Designing a minibinder for a UspA domain-containing protein

The target is a UspA domain-containing protein from Bacteria candidate phyla.

Target sequence: MFQKILIANDGSDCAFKALRAAVKLARRSGAELHQLSVEEHLPHYAATVGEVIEKQLEDQRYFEKVAEESKQIAADESVRLTCHILPGHEVETVVRFAEENHFDLLVIGHKGHSKIWPFHMGSTASKIADHVKCSLLIVQ

Starting binder: NEVDEDEIIDVYIEVNGKEVLLQLPGLPKMLIYNAGKVYYIIRVYIEEDGKGNKKLKVEVERRERKQ

Computed backbone of the complex, before any changes:
């Protein structure tokens, strides 16, 4: 089945649901499990320099808490989780990281629009599927 | 009973004329399974009939990879 699993976690409830599924898969298969959180640096056309710096520090602290909680969830199931926090564009960073480190499964959560989601794949998931060479699990 | 997240479902796909079995947790999900030049979109969801009965549904779609 899968041997090296990456879960992308932005700290949302959907992402943590996806993490729990990834942990169950890793526990069952003995797969190596990693988590990636991407710190996106978006343009802030109305923000001051001070507000931009403050947001970047808040984002770093936020994802450190996400990683801490994620490790506890994995530890509760006796699964080792290695967490990574990287700056960049979410899709590009996730795809590059998965390829460079030879993951065979990428796990992500579904956001919003759940009532029509099974019949309409979002553009992000489609772009990932077209560019990543590993399998992709989207958890609802 | 409701769909149990720990319940394993069997999903069969065809890869290069050979049947491949995937064993997945029973929660609603979409799996994009990479088979090289092709990939498979596997959708797992719950469908209710007009009487409230719940059925686990699996849909499989094959696509060719752009390269």
């Amino acid at each position: 089945m899968f041997q090296k699993i990456l879960i992308a976690n932005d700290g949302s409830d959907c992402a943590f649901k996806a993490l729990r599924a990834a942990v169950k898969l890793a526990r069952r298969s003995g797969a190596e499990l990693h988590q990636l959180s991407v710190e996106e640096h978006l343009p802030h056309y109305a923000a001051t320099v001070g507000e931009v710096i403050e947001k970047q520090l808040e984002d770093q602290r936020y994802f450190e808490k996400v990683a801490e909680e994620s490790k506890q969830i994995a530890a509760d199931e006796s699964v080792r989780l290695t967490c990574h926090i990287l700056p960049g564009h979410e899709v590009e960073t996730v795809v590059r990281f998965a390829e460079e480190n030879h993951f065979d499964l990428l796990v992500i959560g579904h956001k919003g629009h759940s009532k029509i989601w099974p019949f309409h794949m979002g553009s992000t998931a489609s772009k990932i599927a077209d560019h990543v060479k590993c399998s992709l699990l989207i958890v609802q | 009973n409701e769909v149990d997240e720990d319940e394993i479902i069997d999903v069969y796909i065809e890869v290069n004329g050979k049947e491949v079995l995937l064993q997945l947790p029973g929660l609603p999900k979409m799996l994009i399974y990479n088979a090289g030049k092709v990939y498979y979109i596997i959708r797992v969801y719950i469908e209710e009939d007009g009487k409230g009965n719940k059925k686990l549904k699996v849909e499989v779609e094959r696509r060719e990879r752009k390269q």

All structures and binding changes here are computed predictions, not measurements.

1. Predicted binding with Leu27 to Arg holds. This binder loop residue gives up packing against target Val139 and puts a positive charge near target Lys17. Elsewhere, binder Asp6 loses its salt bridge to target Lys24 while binder Asp10 gains one to target Arg28, so gains and losses may cancel. The starting binder remains the working design.

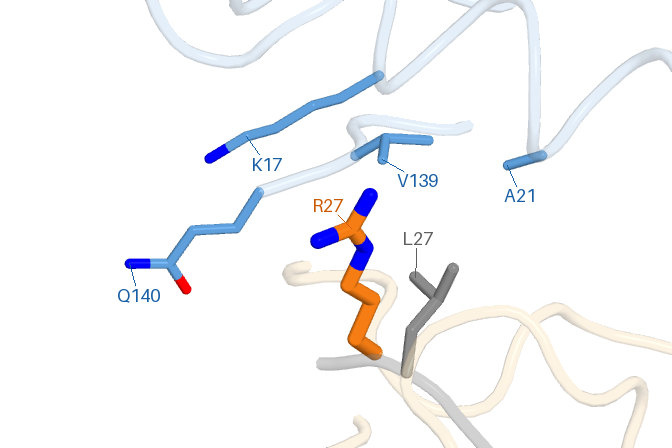
Leu27 to Arg near target Lys17 and Val139, with the old side chain gray, the new one orange and target residues blue. Dashes in these pictures mark polar contacts in a single prediction; the text goes by what most predictions agree on, which may be fewer bonds.

2. The predicted effect of Leu31 to Phe on binding is a reduction. Leu31, on the binder's third strand, rests against target Leu137. The ring also reaches target Phe2, Leu105, Ser135 and Leu136, but touching more need not mean fitting better: it may crowd the site. Leucine stays.

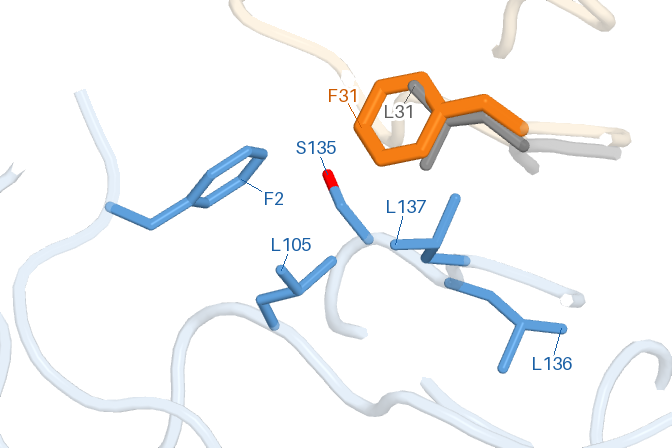
Leu31 to Phe among target Phe2, Leu105 and Leu137.

3. For this binder, Lys29 to Ala is predicted to help binding greatly. Also on the third strand, the lysine lies against target Leu137, whereas alanine only grazes target residues 137 to 140. Binder Ile8 gains contact with target Lys24, though binder Met30 stops packing on target Ile138. Removing a long, charged chain from a hydrophobic surface plausibly lets the partners settle together. This mutant becomes the working design.

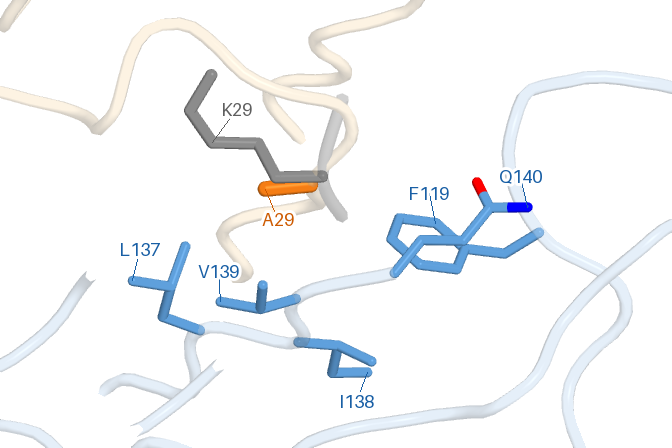
Lys29 to Ala beside target Leu137, Ile138 and Val139.

4. The binder takes Gln23 to Asp, Met30 to Ile and Asn34 to Arg, and its predicted affinity holds steady. Position 23, on the second strand, trades contact with target Met1 for a salt bridge to target Arg28. Ile30 keeps the backbone hydrogen bond to target Ile138 and adds packing on target Ser114, Pro118 and Gln140. Arg34 bonds to the target backbone at Ala129 and Cys134 instead of Lys133. With no net gain, none is kept.

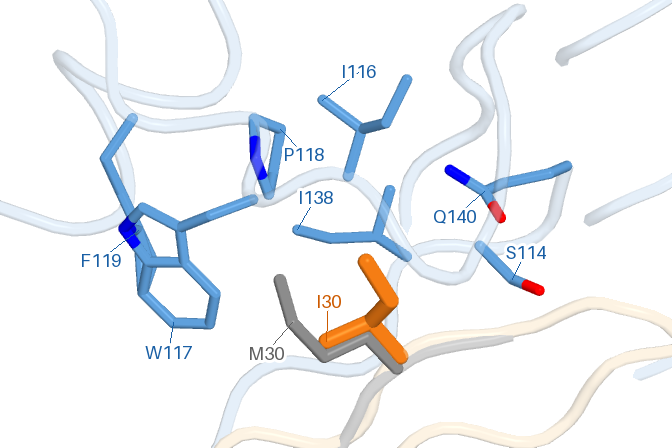
Met30 to Ile with target Ser114, Pro118, Ile138 and Gln140.

5. Gln23 to Asp alone draws a prediction of worse binding. The glutamine leans on target Met1, while the shorter aspartate scarcely reaches it and forms no salt bridge with target Arg28. A charge without a partner may be poor compensation for lost packing. Glutamine stays.

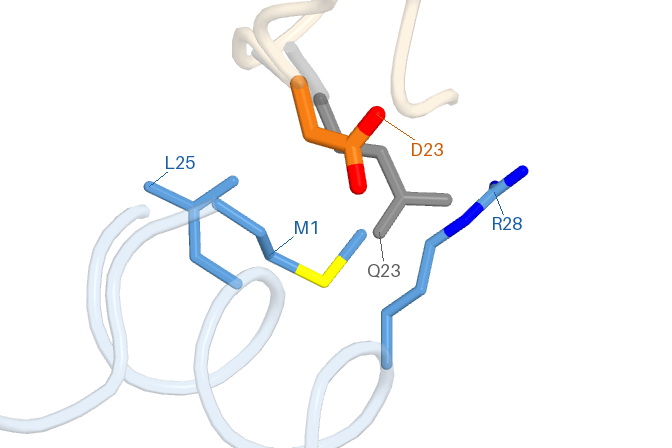
Gln23 to Asp near target Met1, Leu25 and Arg28.

6. The next mutant combines Ala29 to Gly, Leu31 to Tyr and Tyr33 to Leu, and is predicted to be strongly destabilizing for binding. The binder shifts, positions 31 and 33 both stop packing on target Phe2, and binder Pro25 leaves target Ala21 and Leu137. Glycine may also loosen the strand, but the three effects cannot be separated. All are dropped.

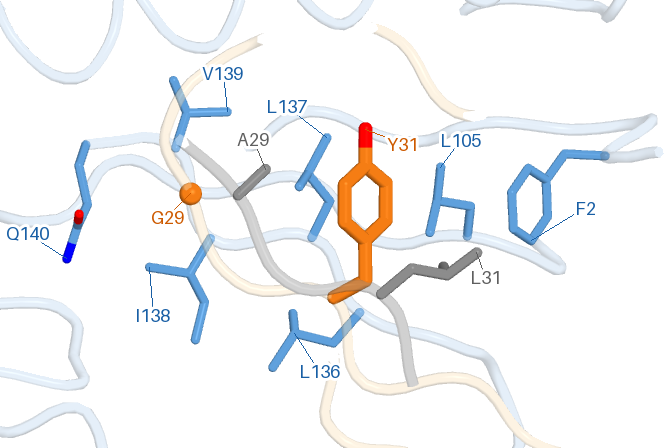
Leu31 to Tyr and Ala29 to Gly with target Phe2, Leu137 and Val139.

7. Predicted binding with Leu21 to Val, Gln23 to Asp and Lys57 to Arg worsens. Binder position 21 only brushes target Met1 with either side chain, and position 57 makes no lasting contact. Asp23 again gives up packing on Met1. This time it does pair with target Arg28, yet the mutant still falls short and is set aside.

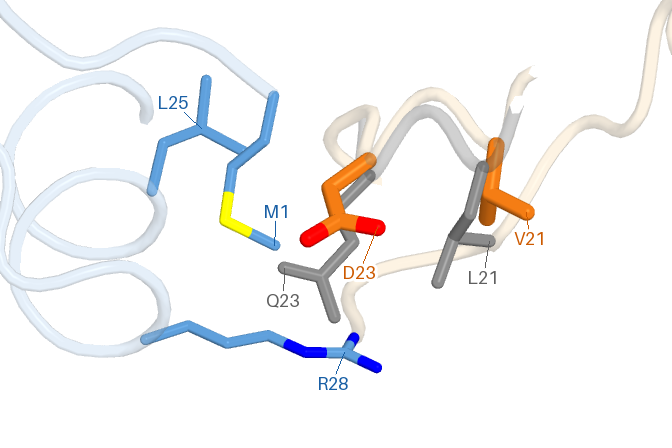
Gln23 to Asp and Leu21 to Val near target Met1 and Arg28.

8. The predicted effect of Leu31 to Arg on binding is a large reduction. In the working design, the leucine sits against target Phe2 and Leu137; with arginine, no reliable bound arrangement emerges. Burying a charge among hydrophobic side chains is costly, which is the likely cause. Leucine is retained.

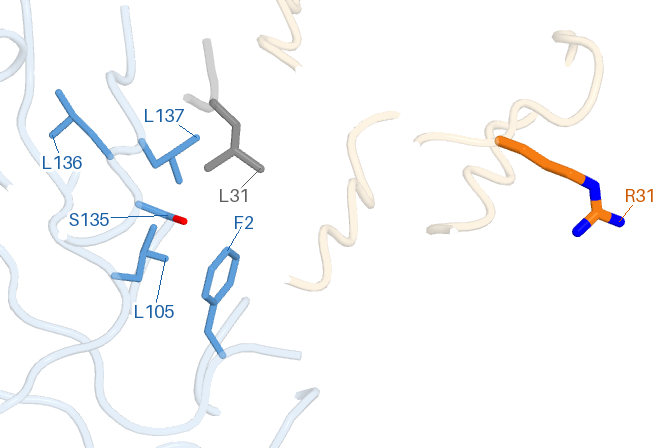
Leu31 to Arg, overlaid on the earlier pose, with target Phe2, Leu105 and Leu137.

9. For this binder, Ala29 to Tyr is expected to hinder binding. The ring packs on target Leu137 and Val139, which alanine hardly touches. However, binder Pro25 loses target Ala21 and Leu137, and binder Ile8 loses target Lys24. A large side chain here seems to prop the neighboring strands away from the target. Alanine stays.

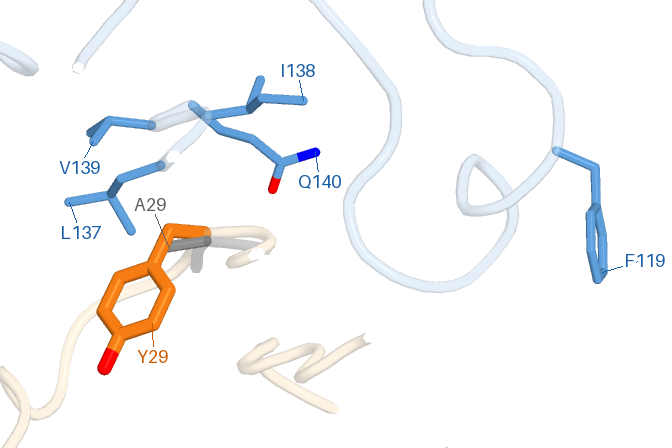
Ala29 to Tyr against target Leu137 and Val139.

10. The binder takes Tyr40 to Phe, Arg43 to Glu and Lys57 to Arg, and its predicted affinity rises. These lie on its fourth and fifth strands. Arg43 just brushes target Trp117 and Pro118, and none of the new residues touches the target consistently. The contacts do not explain the gain, and no single replacement can be credited. All three enter the working design.

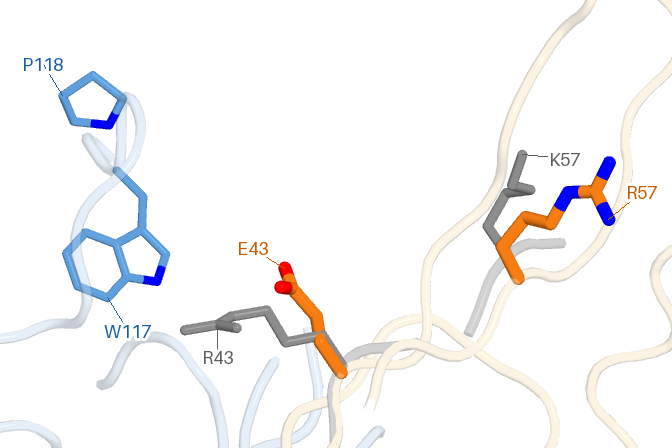
Arg43 to Glu and Lys57 to Arg, shown with target Trp117 and Pro118.

11. Ile8 to Leu, Gln23 to Met and Leu27 to Asn together draw a prediction of much worse binding. No dependable pose is found. Gln23 and Leu27 make only glancing contacts in the working design, whereas Ile8, on the first strand, lies against Lys24, Leu25 and Arg28 of a target helix. Reshaping that contact could matter, but is not tested alone. None is kept.

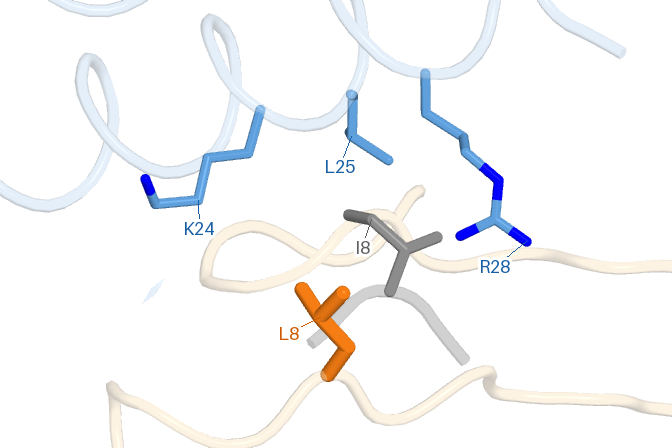
Ile8 to Leu, overlaid on the earlier pose, with target Lys24, Leu25 and Arg28.

12. This mutant carries Asp10 to Ala, Leu22 to Lys and Pro28 to Ala, and is predicted to be strongly destabilizing for binding. Its placement on the target is uncertain. Of the original residues, only Pro28 has steady contact, packing on target Gln140 and sharing a backbone hydrogen bond with it. Proline's rigidity may hold that loop in shape, though the other replacements could contribute. The mutant is discarded.

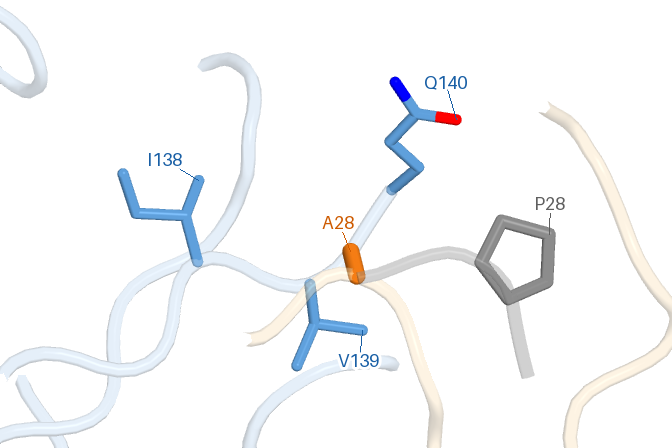
Pro28 to Ala, overlaid on the earlier pose, with target Val139 and Gln140.

13. Predicted binding with Leu27 to Val, Ala29 to Ile and Met30 to Val holds. Val27 loses a marginal contact, Ile29 packs on target Leu137 and Val139, and Val30 meets target Phe119 while keeping the backbone bond to Ile138. Against this, binder Ile8 and Pro28 stop packing on target Leu25 and Gln140, respectively. Position 29 thus seems to tolerate a medium aliphatic residue, at least in this company. The working design is unchanged.

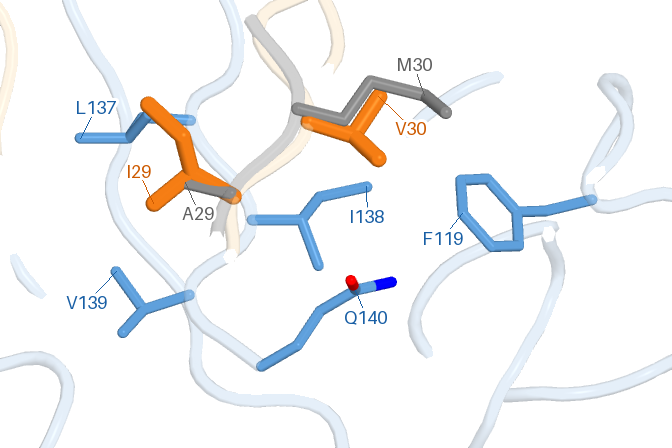
Met30 to Val and Ala29 to Ile with target Phe119, Leu137 and Val139.

14. The predicted effect of Gln23 to Arg, Pro28 to Ala and Ile32 to Thr on binding is a large reduction. Arg23 remains peripheral, and Ala28 loses both packing and backbone bonding to target Gln140. Thr32 keeps the backbone bond to target Leu136 and adds a hydrogen bond to target Ser135, but no longer packs on Leu136. Weakening both ends of the paired strand is a plausible explanation. None is carried forward.

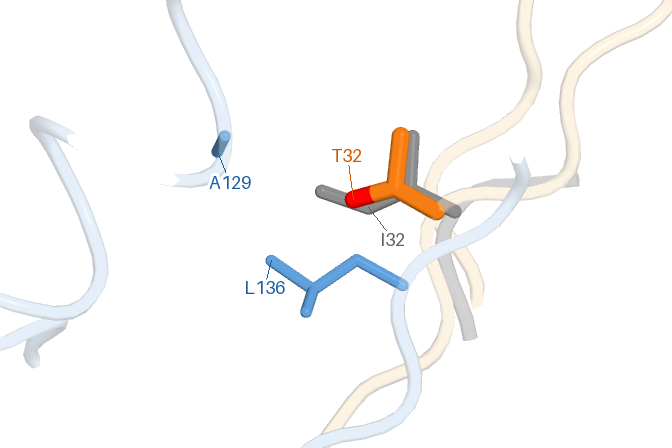
Ile32 to Thr near target Ala129 and Leu136.

15. For this binder, Pro25 to Arg, Leu31 to Ala and Tyr33 to Lys are predicted to hinder binding severely. No convincing complex is modelled. Pro25 normally covers target Ala21, Leu25 and Leu137, Leu31 meets target Phe2 and Leu137, and Tyr33 also rests on Phe2. Two charges and a shortened side chain probably dismantle this hydrophobic cluster, with their individual shares unknown. The original residues stay.

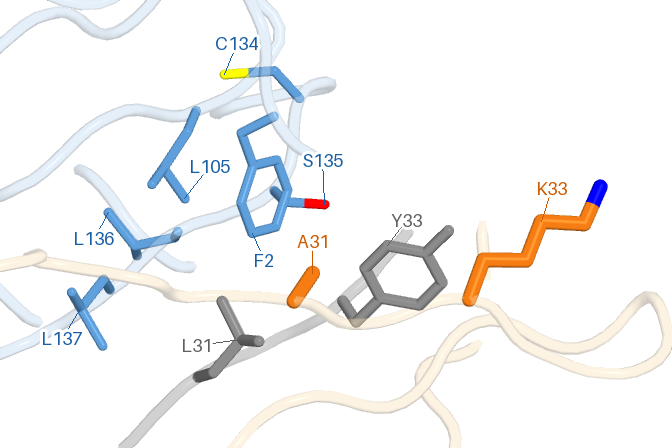
Tyr33 to Lys and Leu31 to Ala, overlaid on the earlier pose, with target Phe2, Ser135 and Leu137.

16. The binder takes Asn34 to Arg, and its predicted affinity holds steady. At the end of the third strand, asparagine bonds to the backbone of target Lys133. Arginine instead reaches the target backbone at Ala129, Val132 and Cys134, and both keep a bond to target Ser135. The extra bonds may be offset by the cost of immobilizing a flexible chain. Asparagine stays.

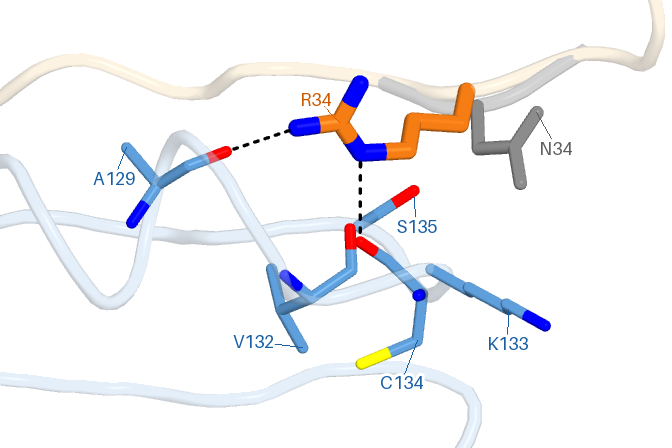
Asn34 to Arg with target Ala129, Val132, Lys133 and Cys134.

17. Gln23 to Glu draws a prediction of essentially no difference. Where glutamine now only skims the target, glutamate packs on target Met1 and Arg28 and forms a salt bridge with the latter. Such a pair at the interface edge competes with water, which may explain why it adds so little. It is not adopted.

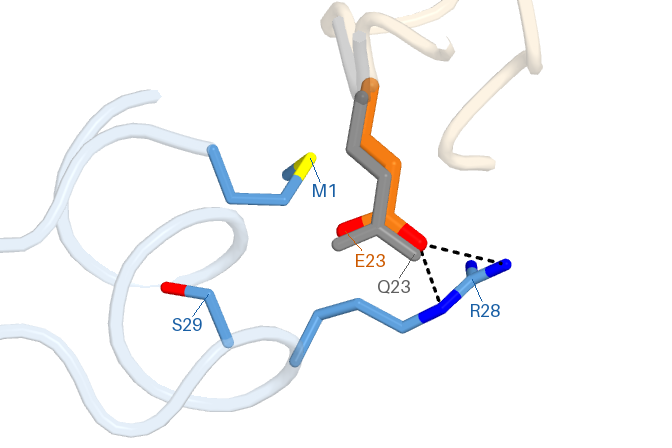
Gln23 to Glu with target Met1 and Arg28.

18. This mutant places Gln23 to Asp in the current working design, and is predicted to be strongly destabilizing for binding. No trustworthy pose remains, a loss that glutamine's faint contacts do not explain. Since glutamate is tolerated, charge alone is an unlikely cause; aspartate's shorter reach and poor fit to β-strands may matter more. Glutamine stays.

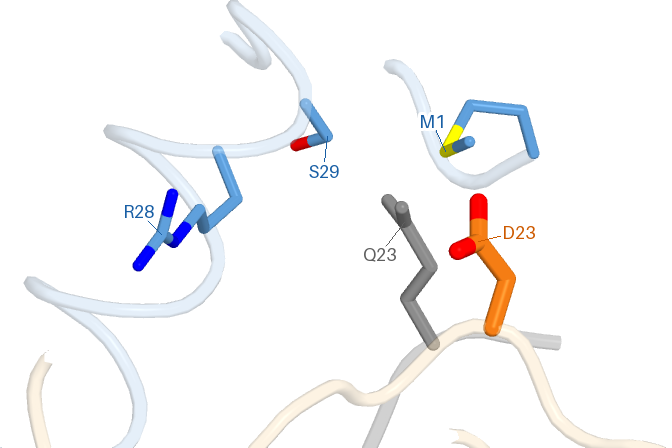
Gln23 to Asp near target Met1, Arg28 and Ser29.

The best design overall is mutant 10, carrying Lys29 to Ala, Tyr40 to Phe, Arg43 to Glu and Lys57 to Arg. It is predicted to bind far better than the starting binder, through a confidently modelled interface.

Final binder: NEVDEDEIIDVYIEVNGKEVLLQLPGLPAMLIYNAGKVYFIIEVYIEEDGKGNKKLRVEVERRERKQ

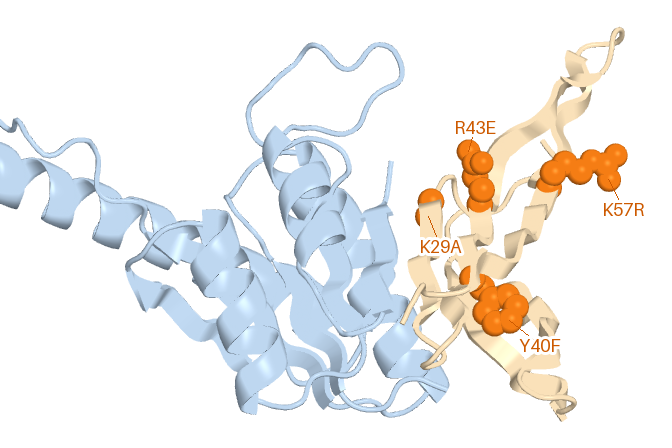
The final complex, with the target pale blue, the binder pale orange and the changed side chains as orange spheres.

The predictions favor a binder that pairs along the target's strand, with backbone hydrogen bonds from binder Pro28, Met30 and Ile32 to target Gln140, Ile138 and Leu136, and Asn34 bonding to target Lys133 and Ser135. Around this, they favor hydrophobic side chains of matching size: Leu31 and Tyr33 on target Phe2, Pro25 and Leu31 on target Leu137, Ile32 on target Leu136, and Ile8 on the target helix, beside the salt bridge from binder Asp6 to target Lys24. Only Leu31 among these is tested alone, so the case for the others is less certain.

Binder position 29 does best small and nonpolar, while positions 27, 30 and 34 appear more forgiving. The predictions argue against lysine or tyrosine at 29, a ring or a charge at 31, and aspartate at 23, which is neutral only in one combination. Added contacts or salt bridges are no guarantee of better predicted binding.